The target was the archaeal sulfur reduction protein DsrE: MAKKTDYSKKSFLVIGTHGDEELEKATMTFACAGASTALGIRTKVFLTMNGVKLAQKGYAEKLKPVEGMAPVKQMMDAFLQSGGKIQVCIPCLESRGIDKNQFIDGVEFVNLMDFAAEAVDVDRVFTC

The starting binder was a nanobody: QVKLQESGGGLVQPGGSLRLSCASSVPISSFYAMGWYRQAPGKQRELVAGIDVAFFLEYADSVKGRFTISRDDAKNTVFLQMNSLTTEDTAVYYCNAELLGTEDRPEYWGQGTQVTVSS

Predicted complex (target, then binder):
């Protein structure tokens, strides 16, 4: 049985790099982030590369569930409800021709320098 | 104190559908796992479907493909969608949750809701 530790002062940055072209990796981005928020860890998801697609309106709703796991949309909703934050990579959305108005409410748009500064400041960075 | 309240049971014809709900008095993100169990008369209580904190799912073999567990954290509710029901699904269905903790994972049960499948 895992011993309960106070994780409220810990921070975790999860990097999501895939959309539907690698559905299991896309799903694990939010499974890991959700588990982190469940432990009380301050958690952000930075979506980059094809991962930016996950935060587009209507996108996650259309993904088929990975066998044995809940749908990505359900995980994203739970993550946000628990106080998690989603960041979207600006150069990645620009290179894909995606307007900011196509993203769900409440996401933060960040450049790579903002990402780099935060990545060195958090306790741990993880990518799926 | 954690309380679980089931609803949605009832009488349904074979081949029909029901959706069970389990409302929690605390955020369901605080549970390590939640699930549905059922007990038919004279039988042992058995796991029907479970979902854990990492969103991994578990189903009894007898319900795979017919039942779907899901959670809605904003509503503090776990659902069991039951399709293609047969008389073998007749039972009292119980909601169960294990509290997320370090040494002690207290387990909580609802009161149960009756599902009856008959012609």
């Amino acid at each position: 049985m895992a011993k309960k530790t106070d994780y409220s002062k810990k921070s975790f940055l999860v990097i999501g790099t895939h959309g539907d072209e690698e559905l299991e990796k896309a799903t694990m981005t939010f499974a890991c982030a959700g588990a982190s928020t469940a432990l009380g860890i301050r958690t952000k998801v930075f979506l980059t590369m094809n991962g930016v697609k996950l935060a587009q309106k209507g996108y996650a709703e259309k993904l088929k569930p990975v066998e044995g796991m809940a749908p990505v949309k359900q995980m994203m909703d739970a993550f946000l409800q628990s106080g998690g934050k989603i960041q979207v990579c600006i150069p990645c959305l620009e290179s894909r021709g995606i307007d900011k108005n196509q993203f769900i409410d409440g996401v933060e748009f960040v450049n790579l320098m903002d990402f780099a500064a935060e990545a060195v400041d958090v306790d741990r960075v993880f990518t799926c | 104190q954690v309380k679980l309240q089931e609803s949605g049971g009832g009488l349904v014809q074979p081949g029909g559908s029901l959706r069970l709900s389990c409302a929690s008095s605390v955020p369901i993100s605080s549970f390590y796992a939640m699930g549905w169990y059922r007990q038919a008369p004279g039988k042992q209580r058995e796991l029907v479907a479970g979902i854990d904190v990492a969103f991994f799912l578990e189903y009894a073999d007898s319900v795979k493909g017919r039942f779907t567990i899901s959670r809605d954290d904003a509503k503090n509710t776990v659902f069991l969608q039951m399709n293609s029901l047969t008389t073998e699904d007749t039972a009292v269905y119980y909601c169960n949750a294990e509290l997320l903790g370090t040494e002690d994972r207290p387990e909580y049960w609802g009161q149960g809701t009756q599902v009856t499948v008959s012609s």

The site combined a helical surface of the target with two loops, its N-terminus and residues 68 to 70. From the binder's CDR2, Phe55 and Leu57 formed backbone hydrogen bonds with target Ala70 and Gly68, respectively. Phe55 also lay against target Gln74, Met75 and Ala78, and Phe56 against target Met69. Framework residues Arg71 and Asp73 met the helical surface, while in CDR3, Leu100 touched target Ala38 and Thr102 held the N-terminus. Numbering is sequential along each chain and follows no antibody scheme. All structures and binding changes were computed, not measured.

The first mutant combined isoleucine 51 to asparagine, leucine 57 to serine and threonine 102 to tyrosine. In their presence, predicted binding appeared greatly diminished. The binder could not be placed reliably, and the starting sequence remained the working design. Serine may have sacrificed leucine's packing on target residues 68 to 70, but the replacements were not separated.

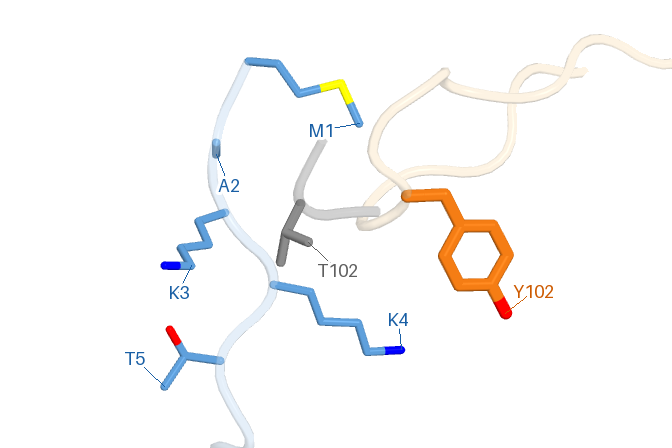
Threonine 102 to tyrosine is overlaid on the earlier pose, with the old side chain gray, the new one orange and target Met1 to Thr5 blue. Only one of the repeated predictions is pictured each time, with dashes for its possible hydrogen bonds; the text goes by what most predictions agree on, which may be fewer bonds.

Serine 29 to phenylalanine, phenylalanine 56 to leucine and leucine 57 to isoleucine, when placed in the working design, shifted predicted binding sharply for the worse. No dependable pose emerged. Both original CDR2 residues had rested on target Met69, so their shape may have mattered as well as their hydrophobicity.

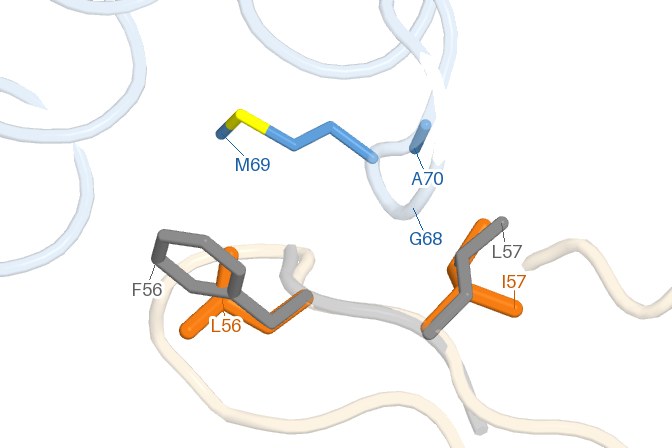
Leucine 57 to isoleucine and phenylalanine 56 to leucine are overlaid on the earlier pose beside target Gly68, Met69 and Ala70.

The mutant with serine 29 to tyrosine, methionine 34 to isoleucine and threonine 102 to tyrosine was expected to bind more strongly, and became the working design. Where serine had only grazed the target, Tyr29 packed against its Gln81 and Ser82. Tyr102 gave up threonine's hydrogen bonds but lay on target Met1 and Lys3, and binder Leu99 and Pro106 also reached Met1. Binder Ile34 made no lasting contact, and Phe55 lost target Gln74. The broad tyrosine rings plausibly supplied the gain.

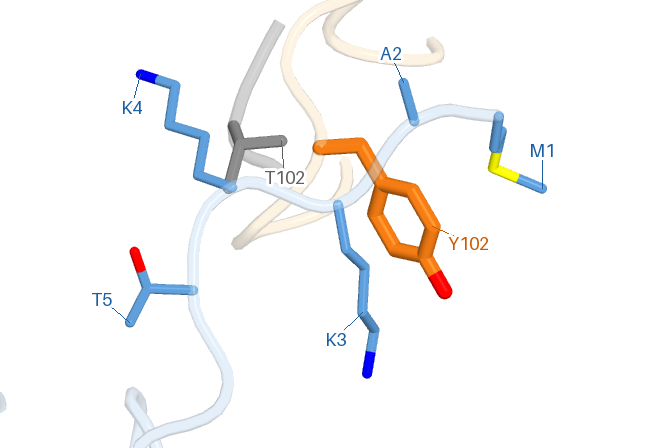
Threonine 102 to tyrosine is shown beside target Met1 to Thr5.

In the presence of tyrosine 108 to leucine, modelled binding appeared diminished, and the replacement was dropped. Tyrosine had merely brushed target Met1 and leucine made no steady contact, a difference that hardly explained the loss.

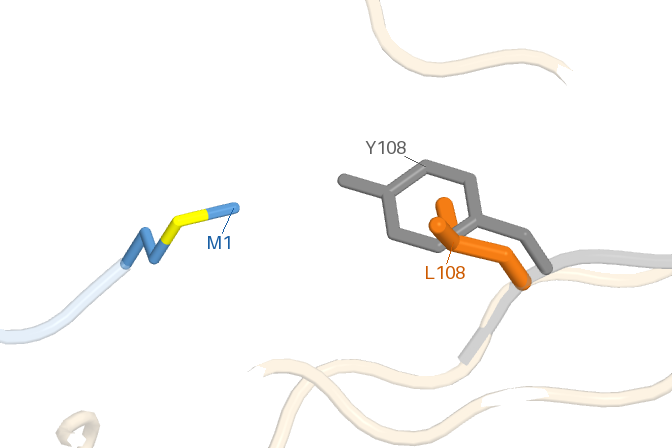
Tyrosine 108 to leucine is shown with target Met1.

Phenylalanine 55 to leucine, leucine 100 to phenylalanine and glutamate 103 to aspartate shifted predicted binding very unfavorably, leaving the pose uncertain. The original side chains had touched target Met75 and Ala78, Ala38 and Leu39, and Lys4, respectively, so several parts of the interface were at risk together.

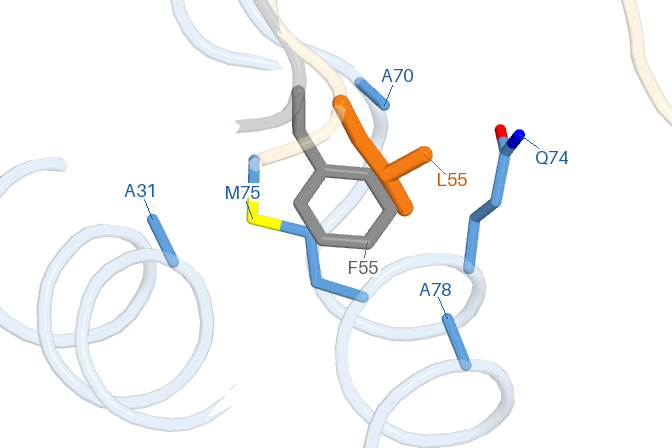
Phenylalanine 55 to leucine is shown among target Ala70, Gln74, Met75 and Ala78.

The mutant with leucine 100 to phenylalanine, glycine 101 to arginine and tyrosine 108 to threonine was expected to bind far more weakly than the working design. Phe100 kept target Leu39 but lost Ala38, Arg101 lacked glycine's backbone hydrogen bond to target Lys4, and CDR3 released target Met1. The added bulk may have distorted the binder's loop, although Tyr108 had already proved sensitive to replacement.

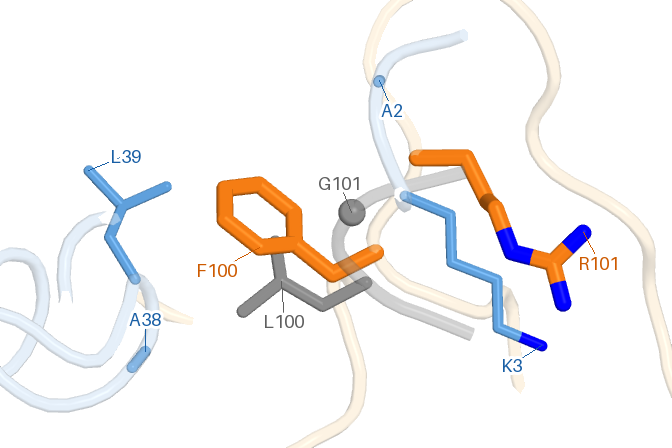
Leucine 100 to phenylalanine and glycine 101 to arginine are shown with target Ala2, Lys3, Ala38 and Leu39.

With phenylalanine 55 to tryptophan alone, predicted binding appeared severely diminished, and no reliable complex resulted. Phenylalanine had fitted among target Ala70, Met75 and Ala78, a nonpolar recess probably too tight for the larger indole ring.

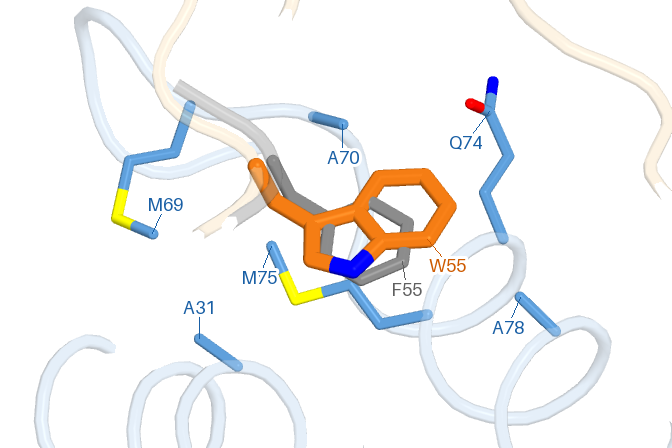
Phenylalanine 55 to tryptophan is shown near target Ala70, Gln74, Met75 and Ala78.

Leucine 57 to phenylalanine, when placed in the working design, shifted predicted binding steeply downward. The mutant's position was unresolved. Leucine had packed along target Gly68 to Ala70, and a rigid ring may have prevented the close approach that backbone pairing requires.

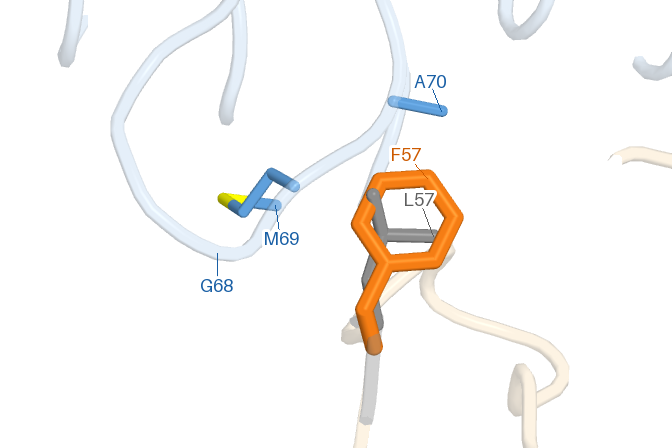
Leucine 57 to phenylalanine is shown beside target Gly68, Met69 and Ala70.

The tyrosine 102 to threonine mutant was expected to bind more weakly than the working design. The restored threonine made no steady contact in place of tyrosine's packing on target Met1 and Lys3, and binder Leu99 and Pro106 also lost Met1. This reversion isolated a contribution from Tyr102, which was retained.

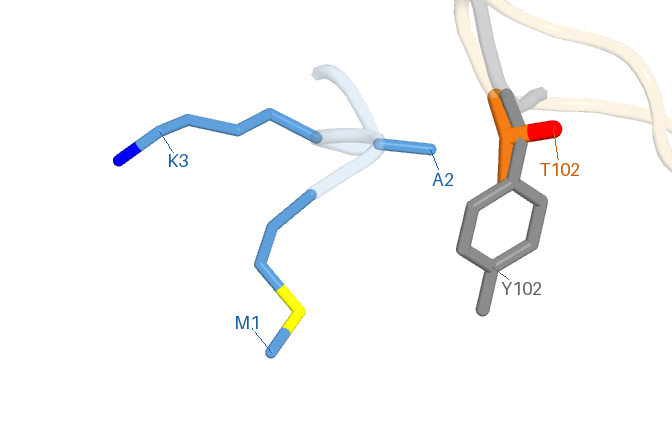
Tyrosine 102 to threonine is shown with target Met1, Ala2 and Lys3.

In the presence of phenylalanine 55 to tryptophan, leucine 100 to aspartate and proline 106 to tyrosine, predicted binding appeared much diminished, with no trustworthy pose. Trp55 had been enough to do this alone. A charge beside nonpolar target Ala38 and Leu39 may have added to the cost.

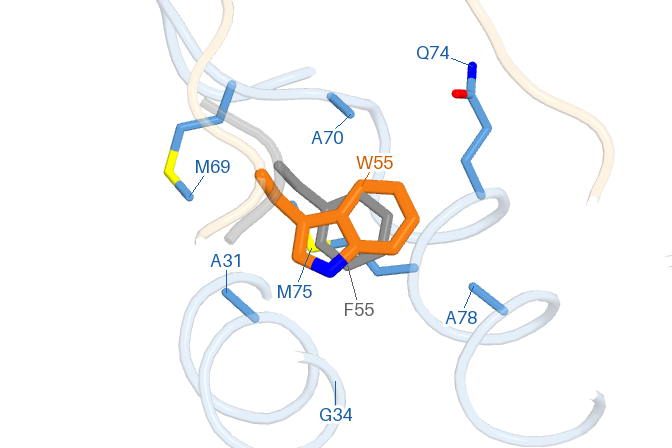
Phenylalanine 55 to tryptophan is shown near target Ala31, Gly34, Ala70, Met75 and Ala78.

Tyrosine 102 to tryptophan left predicted binding about where it was, and the working design kept tyrosine. Tryptophan lay along target Ala2, Lys3 and Lys4, while CDR3 lost its packing on target Met1. A large aromatic ring could apparently hold this segment in more than one way.

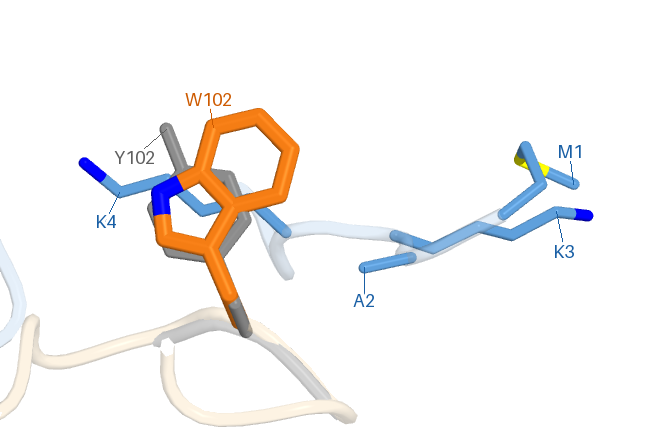
Tyrosine 102 to tryptophan is shown beside target Met1 to Lys4.

The tyrosine 102 to glycine mutant was expected to show weaker binding than the working design. Glycine scarcely reached target Met1, and binder Leu100 lost target Leu39. Like threonine, glycine presumably offered too little surface to substitute for a ring.

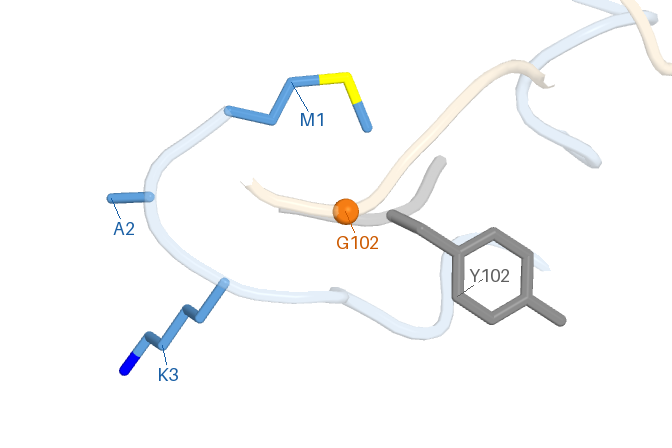
Tyrosine 102 to glycine is shown with target Met1, Ala2 and Lys3.

With tyrosine 29 to asparagine, leucine 57 to tryptophan and leucine 100 to methionine, modelled binding appeared drastically reduced, and the binder found no convincing position. All three original residues had packed on the target. Crowding at target Gly68 to Ala70 was a plausible cause, given the result with Phe57.

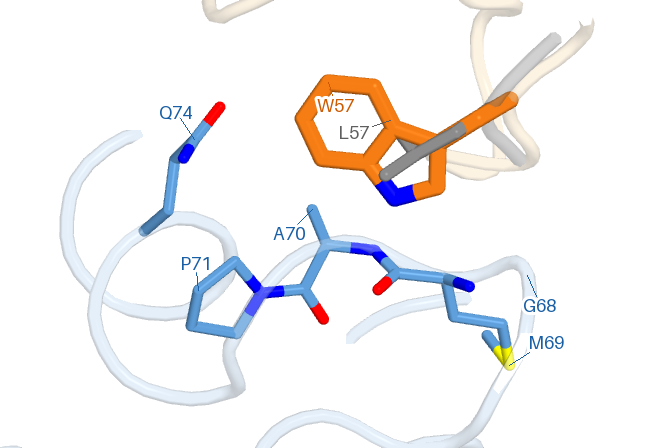
Leucine 57 to tryptophan is shown near target Gly68 to Pro71 and Gln74.

Tyrosine 32 to leucine, when placed in the working design, shifted predicted binding favorably and was carried forward. Neither side chain touched the target steadily, but binder Phe55 gained target Ala31 and Gly34, while Leu99 lost target Met1. The effect was probably indirect, perhaps through the seating of neighboring binder loops.

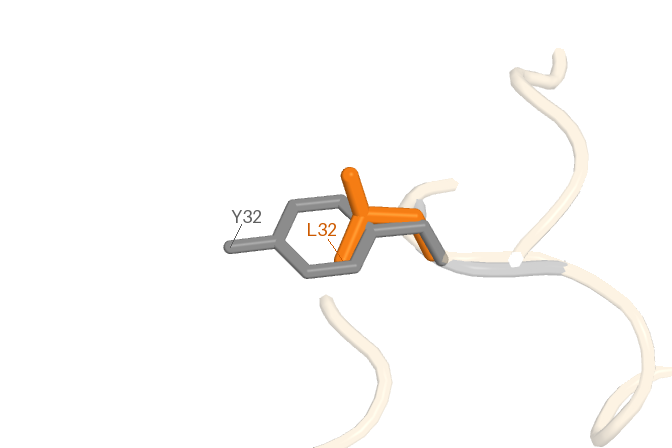
Tyrosine 32 to leucine is shown with no target residue near enough to draw.

The mutant with isoleucine 28 to leucine, phenylalanine 31 to glycine and arginine 105 to glutamate was expected to bind more strongly, and became the working design. None of the original residues had made steady contact, nor did Leu28. Glu105, however, formed a salt bridge with target Lys4, and Gly31 grazed target Ala38. Binder Tyr29 packed on target Thr37 and Gln81, Val53 took over target Ala38 from Leu100, and Phe55 lost its two recent contacts. Charge reversal likely suited the lysine-bearing N-terminus, though its share of the gain was not isolated.

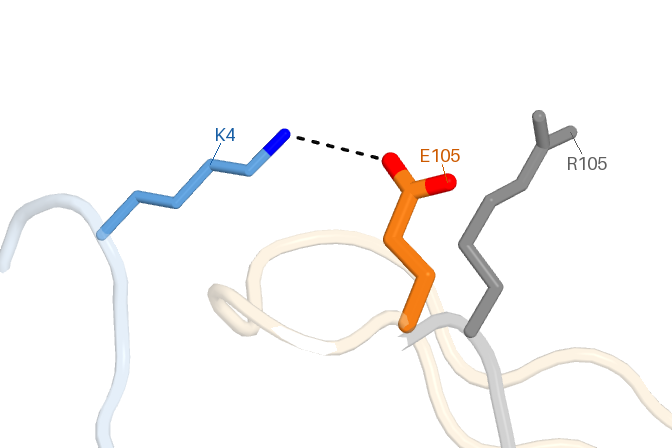
Arginine 105 to glutamate is shown with target Lys4.

In the presence of leucine 57 to proline, glycine 101 to leucine and tyrosine 102 to glutamine, predicted binding appeared greatly diminished, and no credible pose remained. Proline lacks an amide hydrogen and may have disrupted pairing with target Gly68. The other replacements removed the flexible glycine and the ring that had held the target's N-terminus.

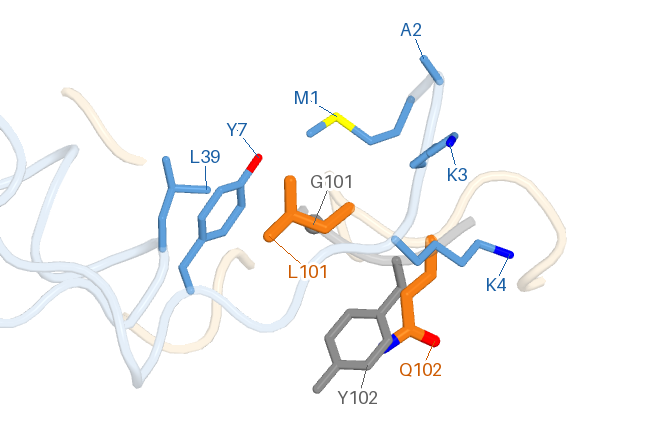
Glycine 101 to leucine and tyrosine 102 to glutamine are shown near target Met1 to Lys4, Tyr7 and Leu39.

The best design overall carried Leu28, Tyr29, Gly31, Leu32, Ile34, Tyr102 and Glu105. It had a confidently modelled interface and was predicted to bind far better than the start: QVKLQESGGGLVQPGGSLRLSCASSVPLYSGLAIGWYRQAPGKQRELVAGIDVAFFLEYADSVKGRFTISRDDAKNTVFLQMNSLTTEDTAVYYCNAELLGYEDEPEYWGQGTQVTVSS

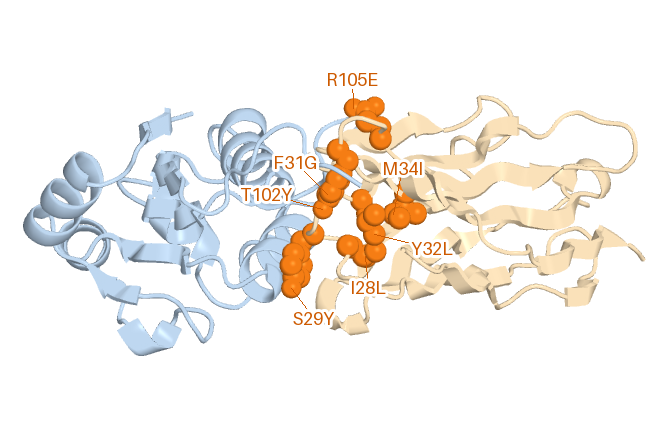
The whole final complex is shown with the target pale blue, the binder pale orange and side chains that differ from the start as orange spheres.

For this target, the predictions favored a hydrophobic CDR2, with Phe55 and Leu57 paired by their backbones to target Ala70 and Gly68, Phe56 on target Met69, and framework Arg71 and Asp73 alongside. At the target's N-terminus they favored an aromatic residue at binder position 102, supported by backbone hydrogen bonds from Gly101 and Glu103. Tyrosine at binder position 29, against the helices, and glutamate at 105, opposite target Lys4, were favored only as parts of combinations, whereas Leu32 helped alone without steady contact.

The predictions disfavored small residues at binder position 102, leucine in place of Tyr108 and, above all, larger side chains at 55 or 57. Every mutant altering either of those two positions fared far worse, even when the replacement was hydrophobic, suggesting that this part of DsrE demanded a close match of shape.